# Minibinder design against a Tepidibacillus ArsR-type protein

The target is an HTH arsR-type domain-containing protein from Tepidibacillus, possibly a single domain of it.

Target sequence: MNEIEKQAEILKILGDKTRLTIFSLLKVRELCVCELTDLLDVSQPAISQHLRKLKLLNLVKERKVGQWVHYSIRKPNEDELLLKSIIDHLPDMTSMIMILDQGKSCNFSEAKK

Starting binder: TLDELVKAFIKLVQNNQGDYGDLFAKVLRKYQGGDDDDDDDDDLDDFLDDWTDDDNDDFDDFKRLVRRLLS

Predicted starting complex, target first:
């Protein structure tokens, strides 16, 4: 896939409001599916499908913590100018994340391992 | 510039419910590819008008930006 086609595919995937919002939230910090579900009022299966699409384009990475998978933005390479620009211009979700941290976190954090 | 296109993309997608990926992918191909088909300028304008699920000022601002970038 050439550079222009790869960039076009990234825009296709991020051209959805929910998926762009997920990507913007992951810019602030690593999040799991339950945290994204709480933030977005979208079903957990829908969140998982959005994350799968982002992962297929290598826009996010997974980190397994016990039974939970945490997602974060993959740091773009030096030649990924479009992705770098997108990340730089994503809306600031820090306030939304701070409200989440005060109210609720992933279920396993309140339950026994 | 690329930064300006990205800002308009994010603003439009963030403020409007819909799927704008195909639209912006086509705009990006024209903006960066250029070689493929320069006489698509009129087609791009028609393409922007075809997805009128939402009429709003953000979309008009985007159209003006695209025309400026391709001029």
């Amino acid at each position: 896939m050439n550079e222009i086609e790869k960039q076009a595919e990234i825009l296709k995937i991020l051209g959805d409001k929910t998926r762009l919002t997920i990507f913007s939230l992951l810019k602030v910090r690593e999040l799991c599916v339950c945290e994204l579900t709480d933030l977005l009022d979208v079903s957990q299966p829908a969140i998982s499908q959005h994350l799968r699409k982002l992962k297929l384009l290598n826009l996010v990475k997974e980190r397994k913590v016990g039974q939970w998978v945490h997602y974060s933005i993959r740091k773009p390479n030096e030649d990924e100018l479009l992705l770098k620009s997108i990340i730089d211009h994503l809306p600031d979700m820090t306030s939304m994340i701070m409200i989440l941290d005060q109210g609720k976190s992933c279920n396993f954090s309140e339950a026994k391992k | 510039t690329l930064d300006e296109l990205v800002k308009a993309f994010i603003k439009l997608v963030q403020n409007n419910q819909g799927d704008y990926g195909d639209l912006f992918a086509k705009v990006l191909r024209k903006y960066q590819g250029g070689d493929d088909d320069d006489d698509d300028d009129d087609d791009l304008d028609d393409f922007l008008d075809d997805w009128t699920d939402d009429d709003n000022d953000d979309f008009d601002d985007f159209k003006r930006l695209v025309r400026r970038l391709l001029s």

All structures and binding effects here are computed rather than measured, and they may be mistaken.

## Round 1

F9M/Q14D/G21L/Q32K makes predicted binding far weaker than in the starting binder, which remains the running best. Binder F9 originally rests against target L11, L14 and G15, with binder G21 close by. Losing the ring or crowding the space beside it could be costly, but the variant cannot be placed reliably enough to tell.

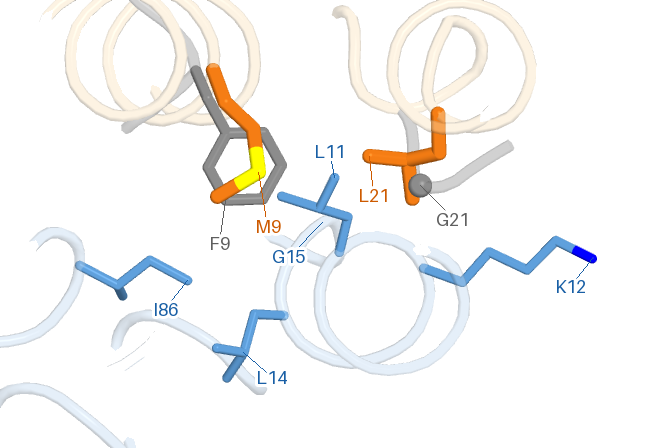
F9M and G21L near target L11, K12, L14 and G15, with old side chains gray, new ones orange and target residues blue. Only one of the repeated predictions is pictured each time, with dashes for its possible hydrogen bonds; some don't hold up in repeat predictions, and the text doesn't count them.

## Round 2

With F9G/Q14S/Y20E/L28I, computed binding goes down, and the mutations are dropped. No dependable complex emerges. Glycine removes the F9 side chain and tends to loosen helices, while isoleucine reshapes binder position 28, which lay against target Q7 and L11.

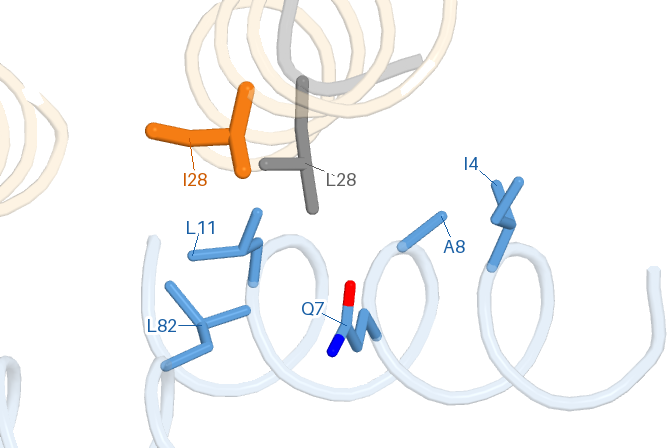
L28I beside target I4, Q7, A8, L11 and L82.

## Round 3

Q14M/L28Y/D60Q/K63A scores above the starting binder and becomes the running best. In helix 1, binder M14 keeps glutamine's contact with target P91 and adds L20 and T21. In helix 2, binder Y28 extends leucine's reach to target I4, A8 and L82. Both plausibly cover more nonpolar surface, whereas binder positions 60 and 63 make no lasting contact.

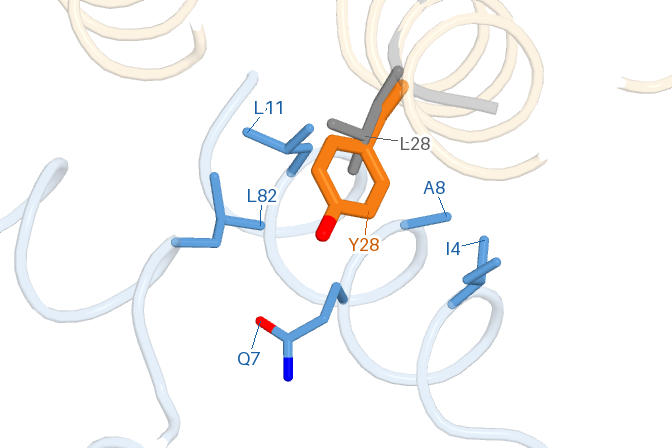
L28Y among target I4, Q7, A8, L11 and L82.

## Round 4

L2F/F9K/Y28N is predicted to be strongly deleterious and is discarded. Its binding mode is uncertain, but the binder's F9 and Y28 both covered target L11, a hydrophobic site that probably suits neither charged lysine nor small, polar asparagine.

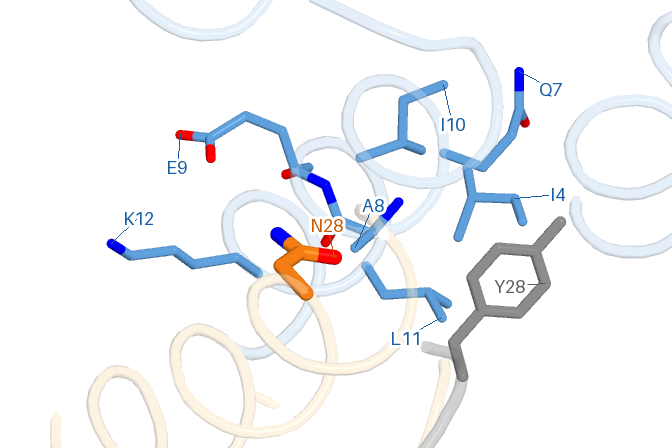
Y28N, laid onto the earlier design's pose, near target I4, Q7, A8 and L11.

## Round 5

Predicted binding is far weaker for K7R/M14R/Y28D, so the running best stands. The model settles on no clear arrangement. Charges replace the binder side chains that met target L20 and L11, and burying them would likely be expensive.

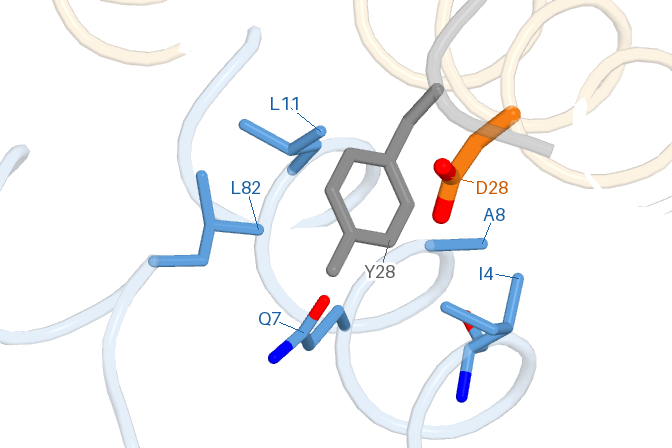
Y28D facing target I4, Q7, A8, L11 and L82.

## Round 6

I10T/Q17P/A63V is predicted to be neutral and is not kept. Binder I10 nestles against target L20, I86, H89 and L90, whereas threonine only grazes this area. Binder V6 gains contact with target H89, which may compensate, and the proline gives up only a marginal contact with target K17.

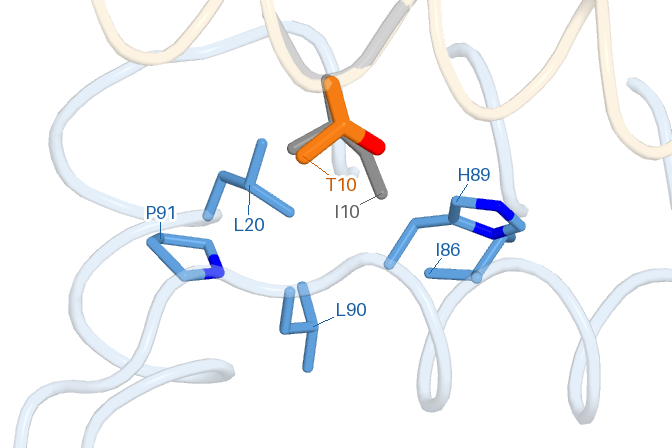
I10T near target L20, I86, H89 and L90.

## Round 7

Computed binding goes up with F24M/D42A/L44I/R68E, the new running best. Binder F24 had been only skimming target L11, and flexible methionine settles against it. Binder D3 also gains a hydrogen bond to target H89, and binder M14 a backbone hydrogen bond to target K17. The other mutations lie off the interface, though they may share the credit.

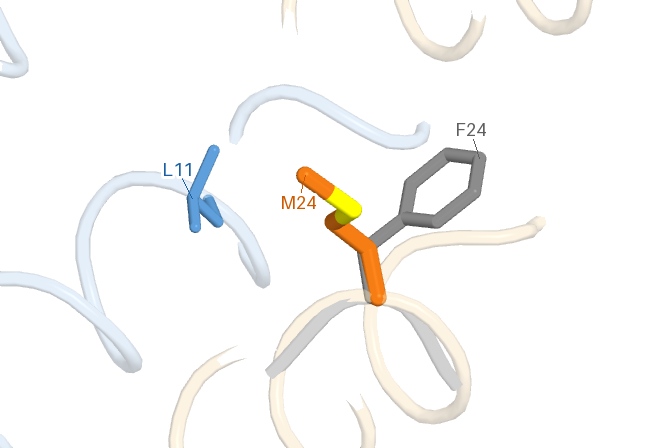
F24M next to target L11.

## Round 8

D3L/V6I/I10V/G21F scores far below the running best and is set aside, with no trustworthy placement. Leucine cannot make binder D3's hydrogen bonds to target S85 and H89. Phenylalanine may also be too bulky at binder position 21, where glycine lies close to target L11, K12 and G15.

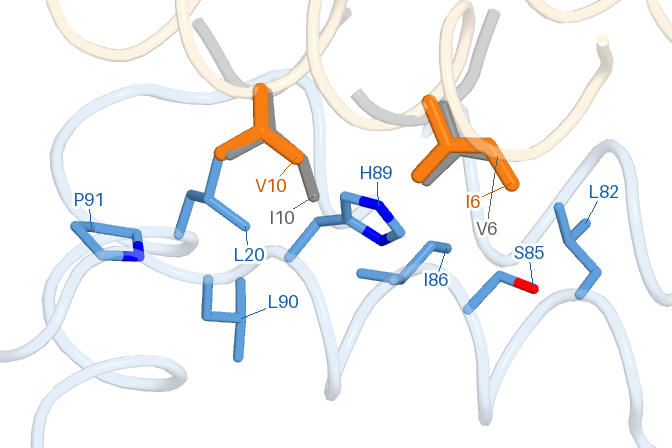
I10V and V6I near target L20, S85, I86 and H89.

## Round 9

For F9Q/I10A/D22L/M24D, computed binding drops sharply, leaving the running best in place. The complex is too uncertain to inspect. Chemically, the mutations put polar groups where the binder covered target L11, shorten the side chain facing target I86 and remove binder D22's salt bridge with target K12.

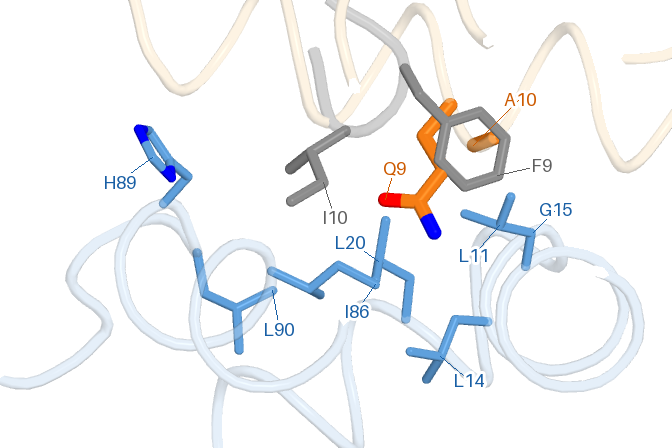
F9Q and I10A near target L11, L14, L20 and I86.

## Round 10

Q32A/D35S/L65A is predicted to be beneficial and is carried forward. Binder A32 touches target I4 just as glutamine did, and the other positions stay clear of the target. Alanine favors helices, but the contacts do not explain the gain.

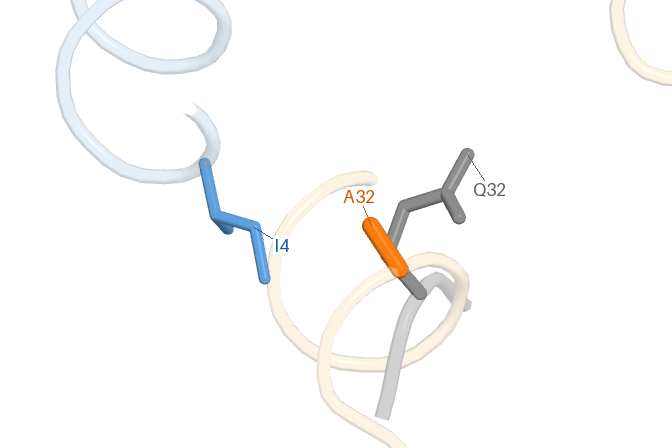
Q32A beside target I4.

## Round 11

V13T/Y28L/D38E/A63V weakens predicted binding and is not adopted. Returning binder position 28 to leucine loses target I4 and L82, which supports the value of a ring there. The effect is not isolated, since binder T13 also loses valine's contact with target K17 and brings a hydroxyl near target L20.

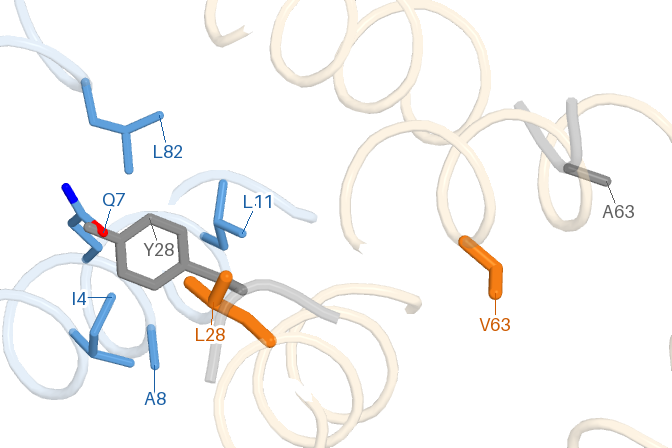
Y28L and A63V, shown with target I4, Q7, A8, L11 and L82.

## Round 12

Computed binding falls steeply with I10L/N16K/Y20E/R29E, and the running best is retained. Binder L10 misses target I86, which isoleucine reached. The binder's loop loses its backbone hydrogen bond from position 20 to target G15, and reversing the charge at binder position 29 breaks a salt bridge with target E5. Any of these could contribute.

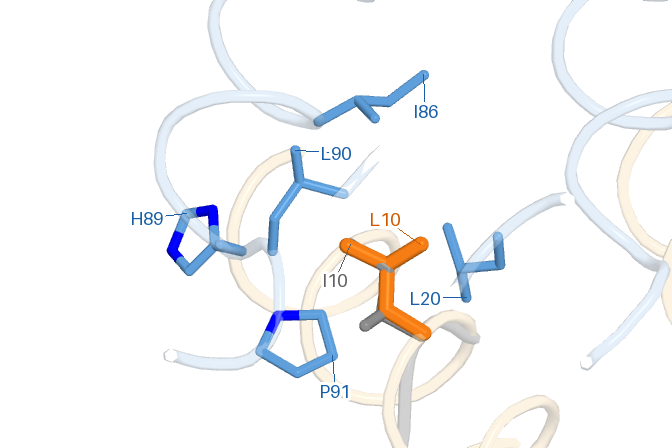
I10L near target L20, I86, H89 and L90.

## Round 13

K7Q/M14L/R29E scores level with the running best and is not kept. Binder Q7 still touches target H89, and binder L14 preserves methionine's contacts with target L20, T21 and P91, though not the backbone hydrogen bond to K17. The salt bridge to target E5 disappears again, so its loss alone probably does not explain round 12.

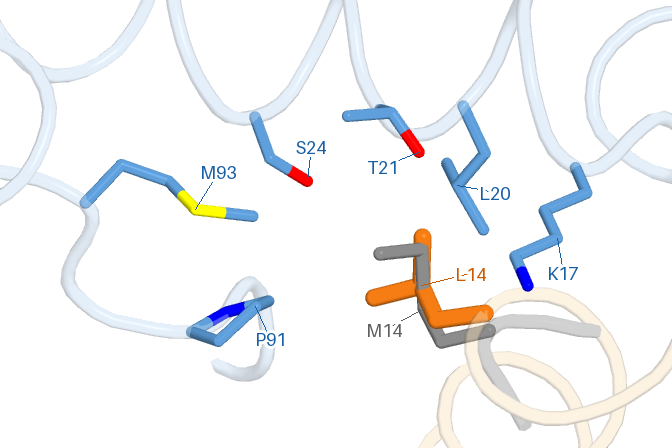
M14L among target K17, L20, T21 and P91.

## Round 14

D3E/F9L/M14F is predicted to be deleterious and is discarded. Binder L9 merely brushes target L11 and leaves L14 and G15, while the longer glutamate at binder position 3 loses the hydrogen bonds to target S85 and H89. Binder F14 keeps methionine's contacts and adds target M93, so the other two mutations are the likelier causes.

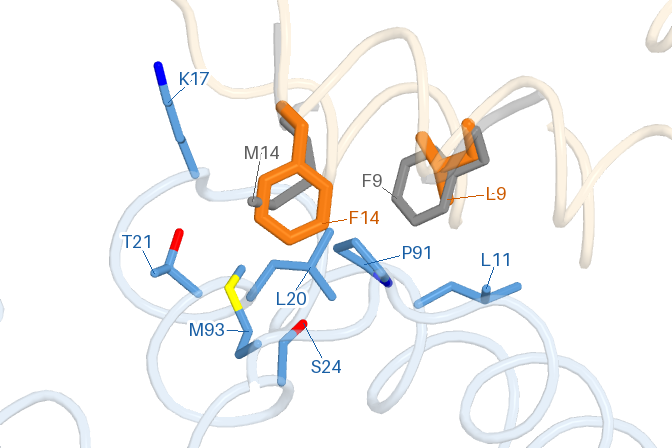
M14F and F9L near target L11, L20, T21, P91 and M93.

## Round 15

Predicted binding is far stronger with T1S/D49N/D55P, which becomes the running best. None of these binder positions touches the target consistently, before or after. Proline may stiffen its loop, and removing aspartates may ease repulsion within a very acidic binder, but both ideas are conjecture.

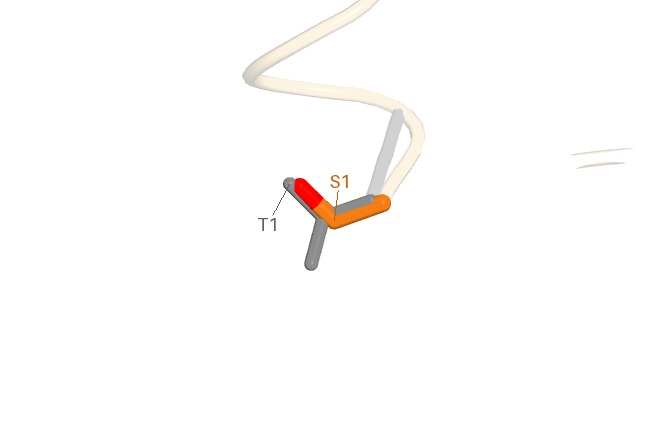
T1S, with no target residue close enough to be drawn.

## Round 16

Y20P/D43I/V66A leaves computed binding about unchanged, and the running best stays. Binder position 20 loses its backbone hydrogen bond to target G15, but binder D19 no longer sits near the like charge of target D16. These effects may cancel, and the other mutations lie away from the interface.

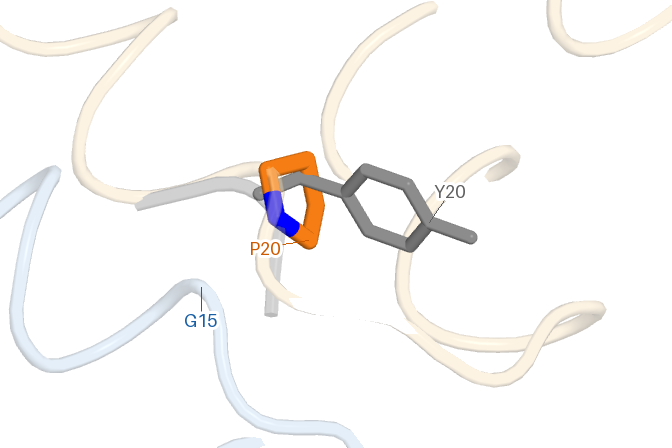
Y20P beside target G15.

## Round 17

I10Q/V13I/D22S/Y28F scores below the running best and is dropped. Binder F28 keeps all of tyrosine's contacts, suggesting that the cost lies elsewhere. Binder Q10 hydrogen-bonds to the target backbone at I86 and L90, but the neighboring V6, F9 and M14 lose their respective contacts with target S85, L11 and T21. Binder I13 loses target D16, and binder S22 cannot keep the salt bridge to target K12.

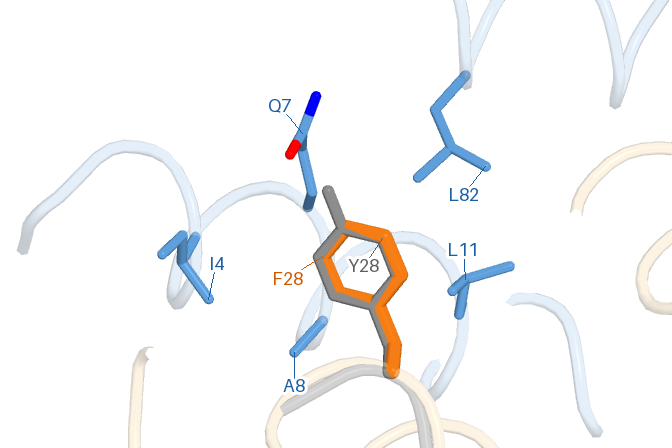
Y28F among target I4, Q7, A8, L11 and L82.

## The final design and the target's preferences

The best design comes from round 15 and also carries the mutations of rounds 3, 7 and 10. Its predicted binding is far stronger than that of the starting binder, and its interface is modelled with confidence.

Final binder: SLDELVKAFIKLVMNNQGDYGDLMAKVYRKYAGGSDDDDDDADIDDFLNDWTDDPNDDFQDFARAVRELLS

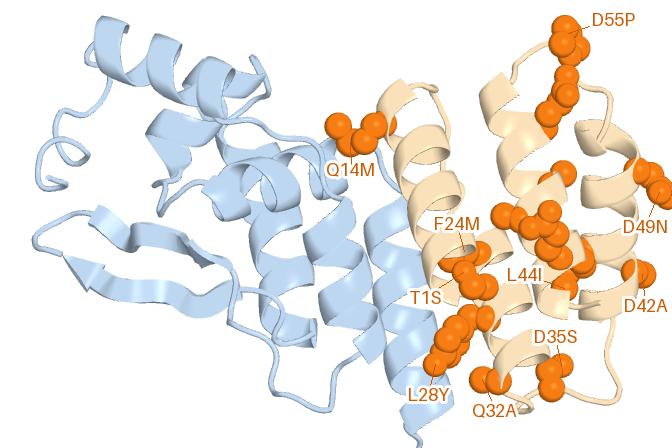
The final complex, with the target pale blue, the binder pale orange and side chains that differ from the start as orange spheres.

The predictions favor a largely hydrophobic face on the binder's first two helices, although mutations were always tested in groups, so each preference is an inference. Around target L11, they favor phenylalanine at binder position 9, methionine at 24 and an aromatic ring at 28 that reaches target I4 and L82. Along target L20, I86 and P91, they favor valine at binder positions 6 and 13, isoleucine at 10 (threonine appears tolerated) and methionine or leucine at 14.

At the edges, the favored designs keep binder D3 for hydrogen bonds to target S85 and H89, and binder D22 opposite target K12. The salt bridge from binder R29 and the backbone hydrogen bond from binder Y20 seem more dispensable, and positions off the interface can still matter. The predictions argue against replacing binder F9, adding bulk at binder G21, or putting charged or small polar side chains into the hydrophobic contacts at binder positions 14, 24 and 28.